Researcher: The target is a bacterial hydrogenase maturation protease.

Target sequence: MESNGRKPTLVIGVGNRYRSDDGVGPVVASKLGAMNLPSVVACEESGEGAALMEAWKGAEHVIIIDAASSGSLPGTLHTINAQSQRIPSSFFHYSSHAFSVAEAIELARALGQLPPHLMLFGIEGKDFDAGLGLSPEVERSSEEVLRLMTEQLTTSAIGYVPAVGLLFTHVVT

Starting minibinder sequence: MKLPEGLEVEVKDKREYITFEDGRSITYDLPKEIEGATEAELMKRVKKRALKINEYYLKFKNQ

Modeller: All structures and outcomes here are computed predictions, not measurements, and real binding may differ.

Researcher: The first step changes Y to I at position 56, in the binder's helix. What happens?

Modeller: The modelled interaction gets weaker. Y56 rests against the target's A50 and F99, whereas with isoleucine the binder cannot be placed reliably. The starting design remains our reference, the best so far, on which each step builds.

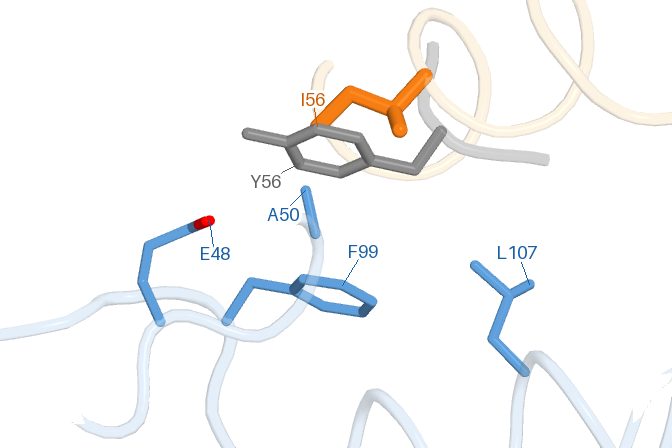
Y to I at position 56, overlaid on the earlier pose, with the old side chain gray, the new one orange and target residues including A50 and F99 blue. The close-ups each come from a single predicted structure, whose polar contacts are dashed; the discussion ignores those that don't recur across predictions.

Researcher: What about Y to F at position 56, Y to V at 57 and K to S at 61?

Modeller: That is predicted to weaken binding greatly. The original helix residues cover the target's A50, F99, L107 and L111. The variant has no dependable pose, and no single change can be blamed.

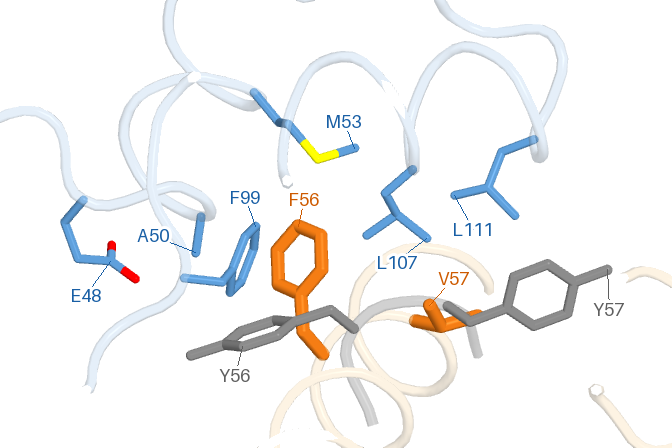
Y to F at position 56 and Y to V at 57, with target A50, F99, L107 and L111.

Researcher: And Y to T at position 56?

Modeller: It outperforms the reference in silico and replaces it. T56 keeps the target's A50 and F99 and adds L107. The binder's F20 and I26 also reach that leucine, though its K59 loses a salt bridge to target E54. A smaller side chain may let the binder settle differently.

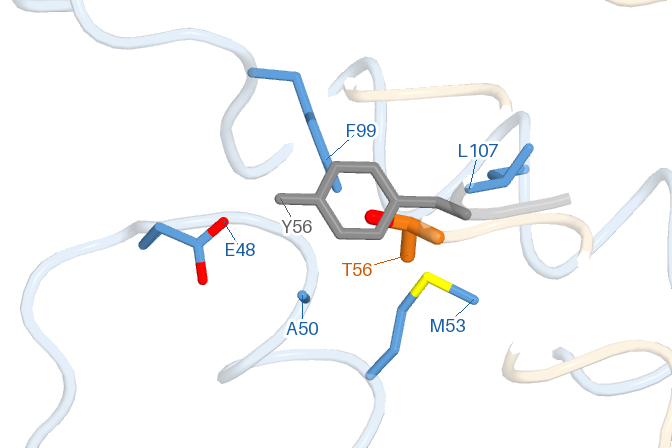
Y to T at position 56, with target A50, F99 and L107.

Researcher: What does R to E at position 15, in the second strand, do?

Modeller: Predicted binding is about the same, so the reference stays. R15 sits near the target's similarly positive R86, and glutamate turns that pairing into a salt bridge. The contacts don't explain why this brings no gain.

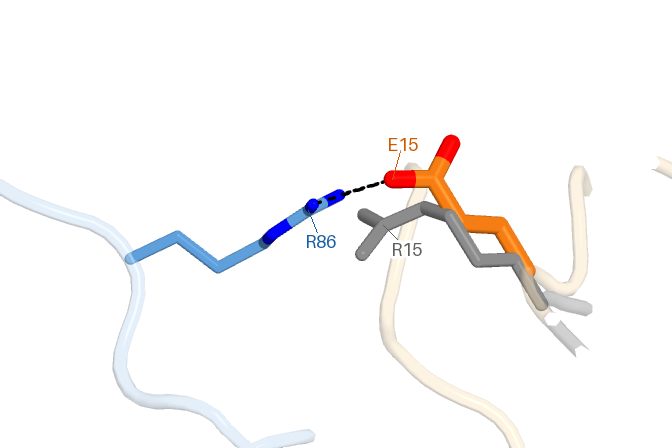
R to E at position 15, beside target R86.

Researcher: Suppose we combine I to Y at position 26, P to I at 31 and E to I at 33.

Modeller: The modelled interaction gets much weaker. Strand residue I26 lies against the target's E106 and L107, while loop residues P31 and E33 meet its Y94. In the variant the binder shifts, Y26 only grazes target F99, and neither isoleucine finds a lasting contact.

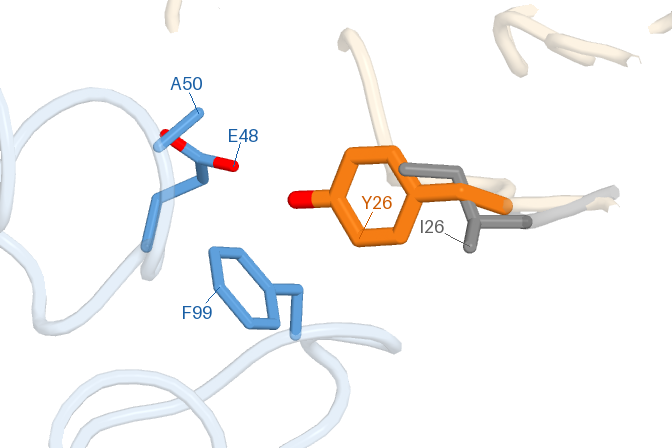
I to Y at position 26, with the old binder overlaid on the new pose near target E48, A50 and F99.

Researcher: How about F to L at position 20, Y to L at 57 and F to S at 60?

Modeller: This underperforms badly in silico. The original rings cover the target's M53, E54, L107 and L111, and without them no reliable complex emerges. Lost hydrophobic packing is a plausible cause.

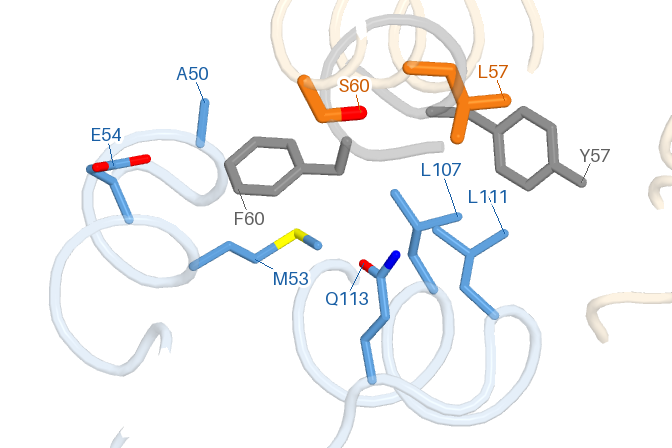
F to S at position 60 and Y to L at 57, with target M53, E54, L107 and L111.

Researcher: What follows from Y to V at position 28, in the third strand?

Modeller: It is predicted to strengthen binding greatly and becomes the reference. Tyrosine leans on the target's E103; valine touches both E103 and E106, and binder R49 gains packing against target F99. Compact valine favors strands and may fit better against this target helix.

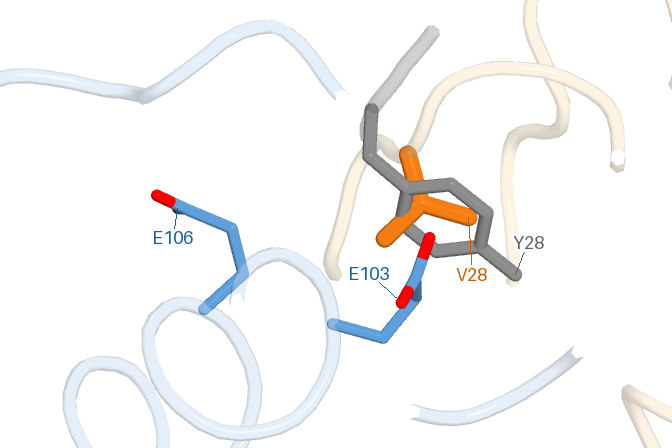
Y to V at position 28, with target E103 and E106.

Researcher: And next door, D to N at position 29?

Modeller: The modelled interaction is essentially unchanged, and we keep D29. Aspartate forms a salt bridge with the target's R86 and a hydrogen bond to its S89 backbone. Neutral asparagine just rests against S89, so that charge seems dispensable here.

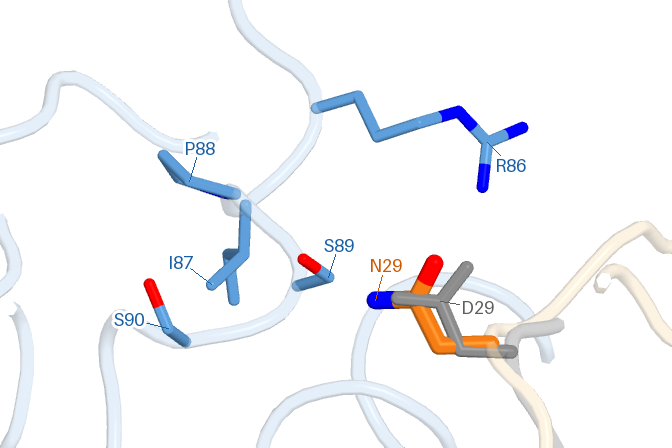
D to N at position 29, with target R86 and S89.

Researcher: Take R to S at position 15, F to P at 60 and K to E at 61.

Modeller: Together they are predicted to weaken binding sharply. S15 has no stable partner, P60 loses phenylalanine's contacts with the target's M53, E54 and Q113, and E61 gives up target L111. Proline may also disturb the helix, though its effect isn't isolated.

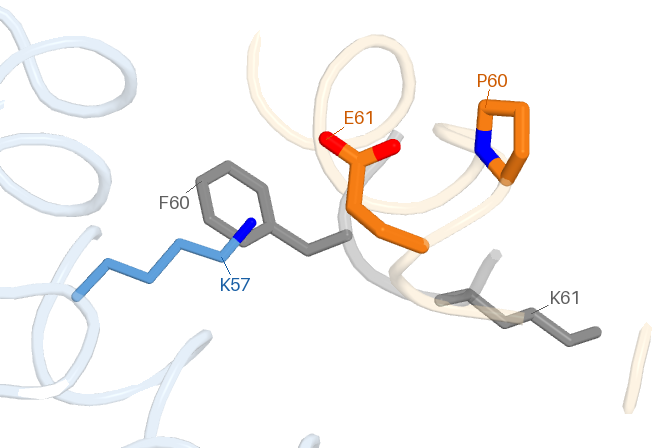
F to P at position 60 and K to E at 61 near target K57, with the old binder overlaid on the new pose.

Researcher: What about only F to Y at position 60?

Modeller: It underperforms in silico. Tyrosine retains the target's M53 and Q113 and trades packing against E54 for a hydrogen bond, while binder R49 comes off target F99. An added hydrogen bond need not improve the whole interface.

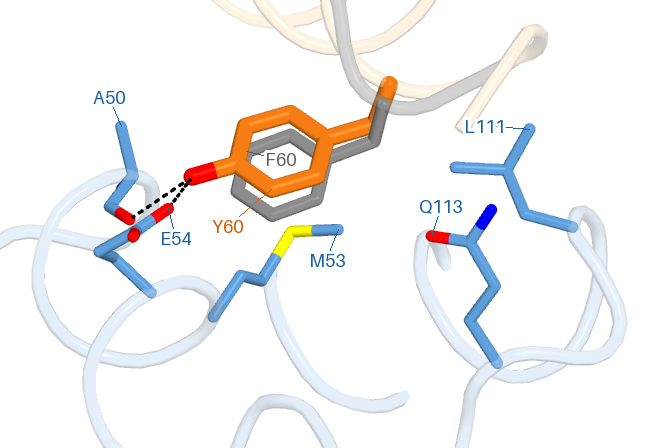
F to Y at position 60, with target M53, E54 and Q113.

Researcher: And T to A at position 56?

Modeller: It roughly ties in silico, so T56 stays. Threonine touches the target's A50, M53, F99 and L107, alanine only F99. Since tyrosine and isoleucine do worse, smallness may matter more here than extensive contact.

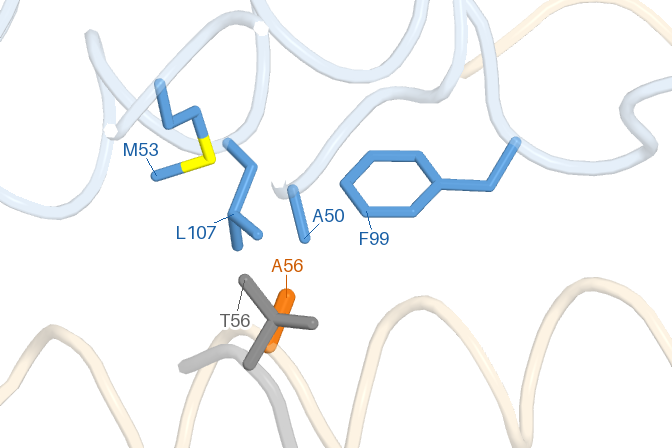
T to A at position 56, with target A50, M53, F99 and L107.

Researcher: What happens with R to E at position 15, F to Y at 60 and K to I at 61?

Modeller: The modelled interaction gets stronger, and all three enter the reference. E15 pairs with the target's R86. Y60 hydrogen-bonds to target E54 and lies against M53, K57, L111 and Q113, while I61 only brushes L111, where lysine packed. Binder K59 regains its salt bridge. Alone, E15 makes no difference and Y60 does worse, so the gain may come from I61 or the combination.

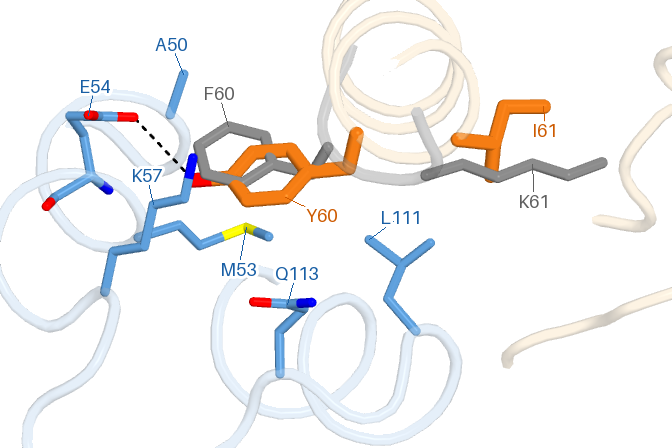
F to Y at position 60 and K to I at 61, with target M53, E54, K57, L111 and Q113.

Researcher: How does R to F at position 24, in the third strand, fare?

Modeller: It is predicted to weaken binding considerably. Arginine hydrogen-bonds to the backbone of target A110, while phenylalanine can only lean on that residue. Binder F20 also loses target L107. The site seems to favor a hydrogen bond donor.

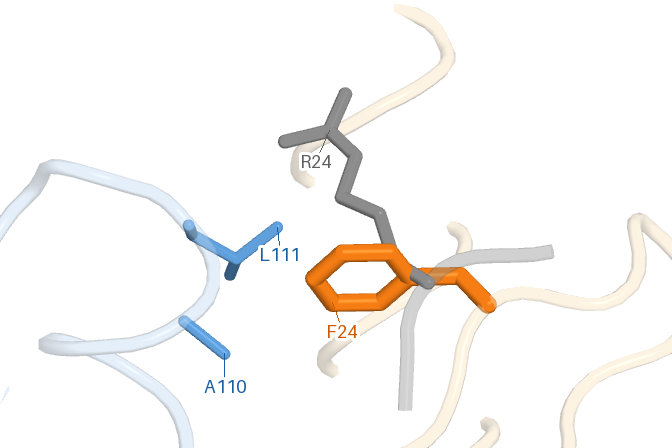
R to F at position 24, with target A110 and L111.

Researcher: And I to H at position 26?

Modeller: The modelled interaction becomes far weaker. I26 now only skims the target's E106, L107 and A110. Histidine presses against E106 and L107, but the binder's F20, T27 and V28 each lose a contact, suggesting that the polar ring unsettles the sheet's fit.

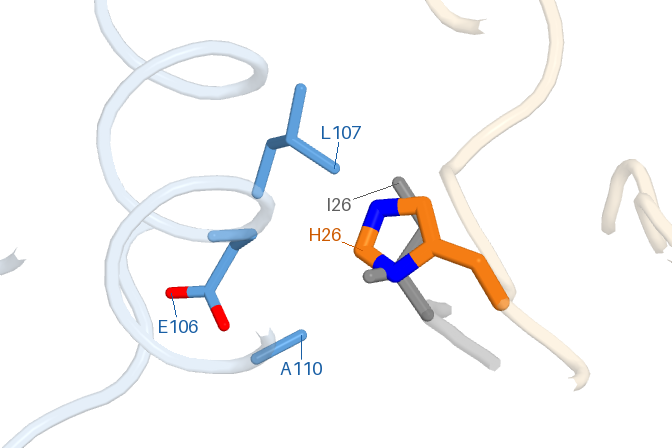
I to H at position 26, with target E106, L107 and A110.

Researcher: What about Y to G at position 57?

Modeller: It underperforms by a wide margin in silico. Tyrosine covers the target's L107 and L111, which glycine hardly reaches. Removing the ring probably exposes those leucines and may loosen the binder's helix.

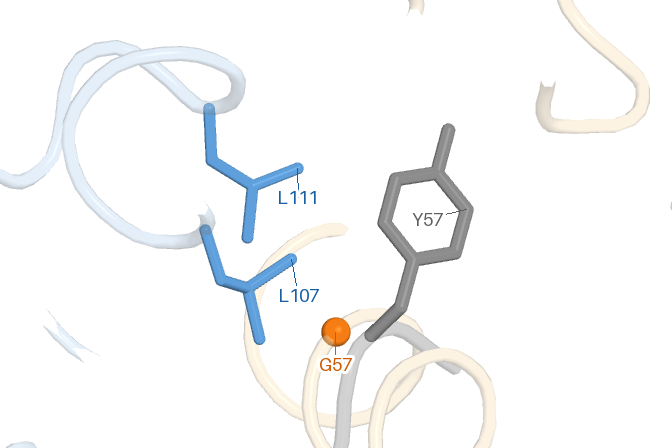
Y to G at position 57, with target L107 and L111.

Researcher: Along the helix, consider K to E at position 44, R to K at 45 and T to A at 56.

Modeller: These are predicted to weaken binding greatly. Position 44 has no lasting contact either way, K45 loses a faint touch on target Y94, and A56 keeps only target F99. Binder R49 also loses its hydrogen bond to target A98. Alanine alone is tolerated in an earlier reference, so the cause is unclear.

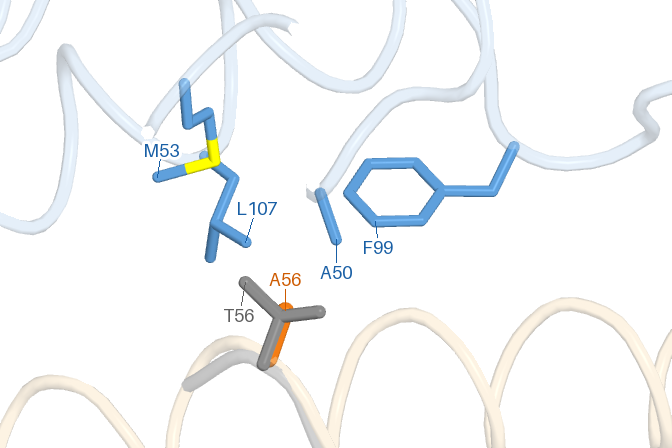
T to A at position 56, with target A50, M53, F99 and L107.

Researcher: What of D to S at position 29, Y to M at 60 and Q to E at 63?

Modeller: The modelled interaction gets much weaker. S29 replaces the salt bridge to target R86 with a hydrogen bond. M60 keeps the target's M53 and L111 but loses E54, K57 and Q113, and terminal E63 drops glutamine's hydrogen bond to target K57. These losses may add up.

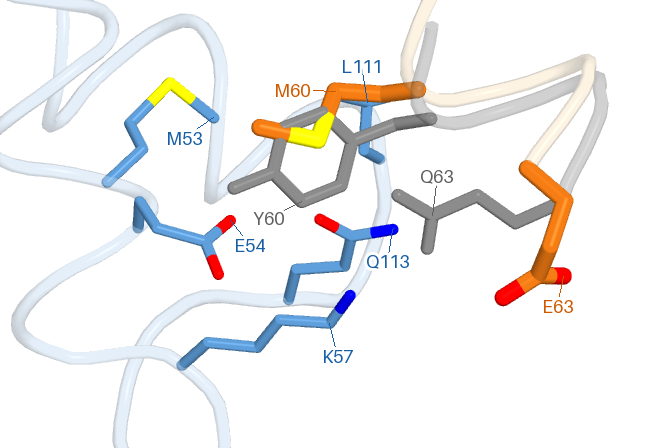
Y to M at position 60 and Q to E at 63, with target M53, E54, K57, L111 and Q113.

Researcher: And L to A at position 7, P to K at 31 and I to K at 61?

Modeller: That underperforms in silico. Loop position 7 still has no stable target contact, and position 61 still grazes target L111. K31 gains a hydrogen bond to target S100, but the binder's T27, K59 and Y60 lose contacts, which may outweigh it.

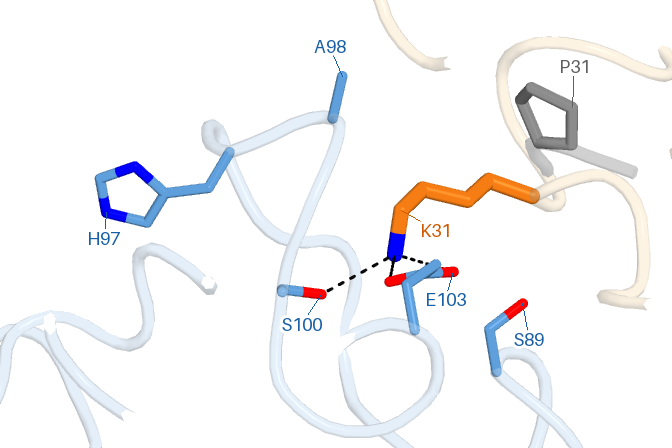
P to K at position 31, with target residues including A98, S100 and E103.

Researcher: Which design comes out best overall?

Modeller: The reference from step twelve, which far outperforms the start in silico. It carries the new residues E15, V28, T56, Y60 and I61.

Its sequence: MKLPEGLEVEVKDKEEYITFEDGRSITVDLPKEIEGATEAELMKRVKKRALKINETYLKYINQ

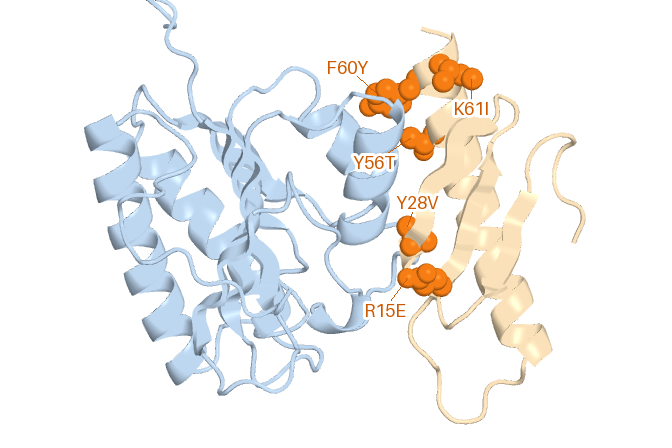
The whole final complex, with the target pale blue, the binder pale orange and side chains that differ from the start as orange spheres.

Researcher: What does this target want from a binder?

Modeller: The predictions favor a helix covering the target's hydrophobic M53, F99, L107 and L111, using binder I53, a small residue at 56 and aromatic rings at 57 and 60. Tyrosine at 60 is favored only alongside E15 and I61. In the binder's sheet, F20, I26 and compact V28 suit the target helix running through E103 and L107.

Polar contacts surround this core. Binder R49 and K59 pair with target E103 and E54, and binder R24 bonds to the backbone of target A110. Binder E15 and D29 meet target R86, though neither charge seems decisive alone. The predictions argue against rings at binder positions 24, 26 and 28, tyrosine or isoleucine at 56, and stripping the helix of its aromatic side chains.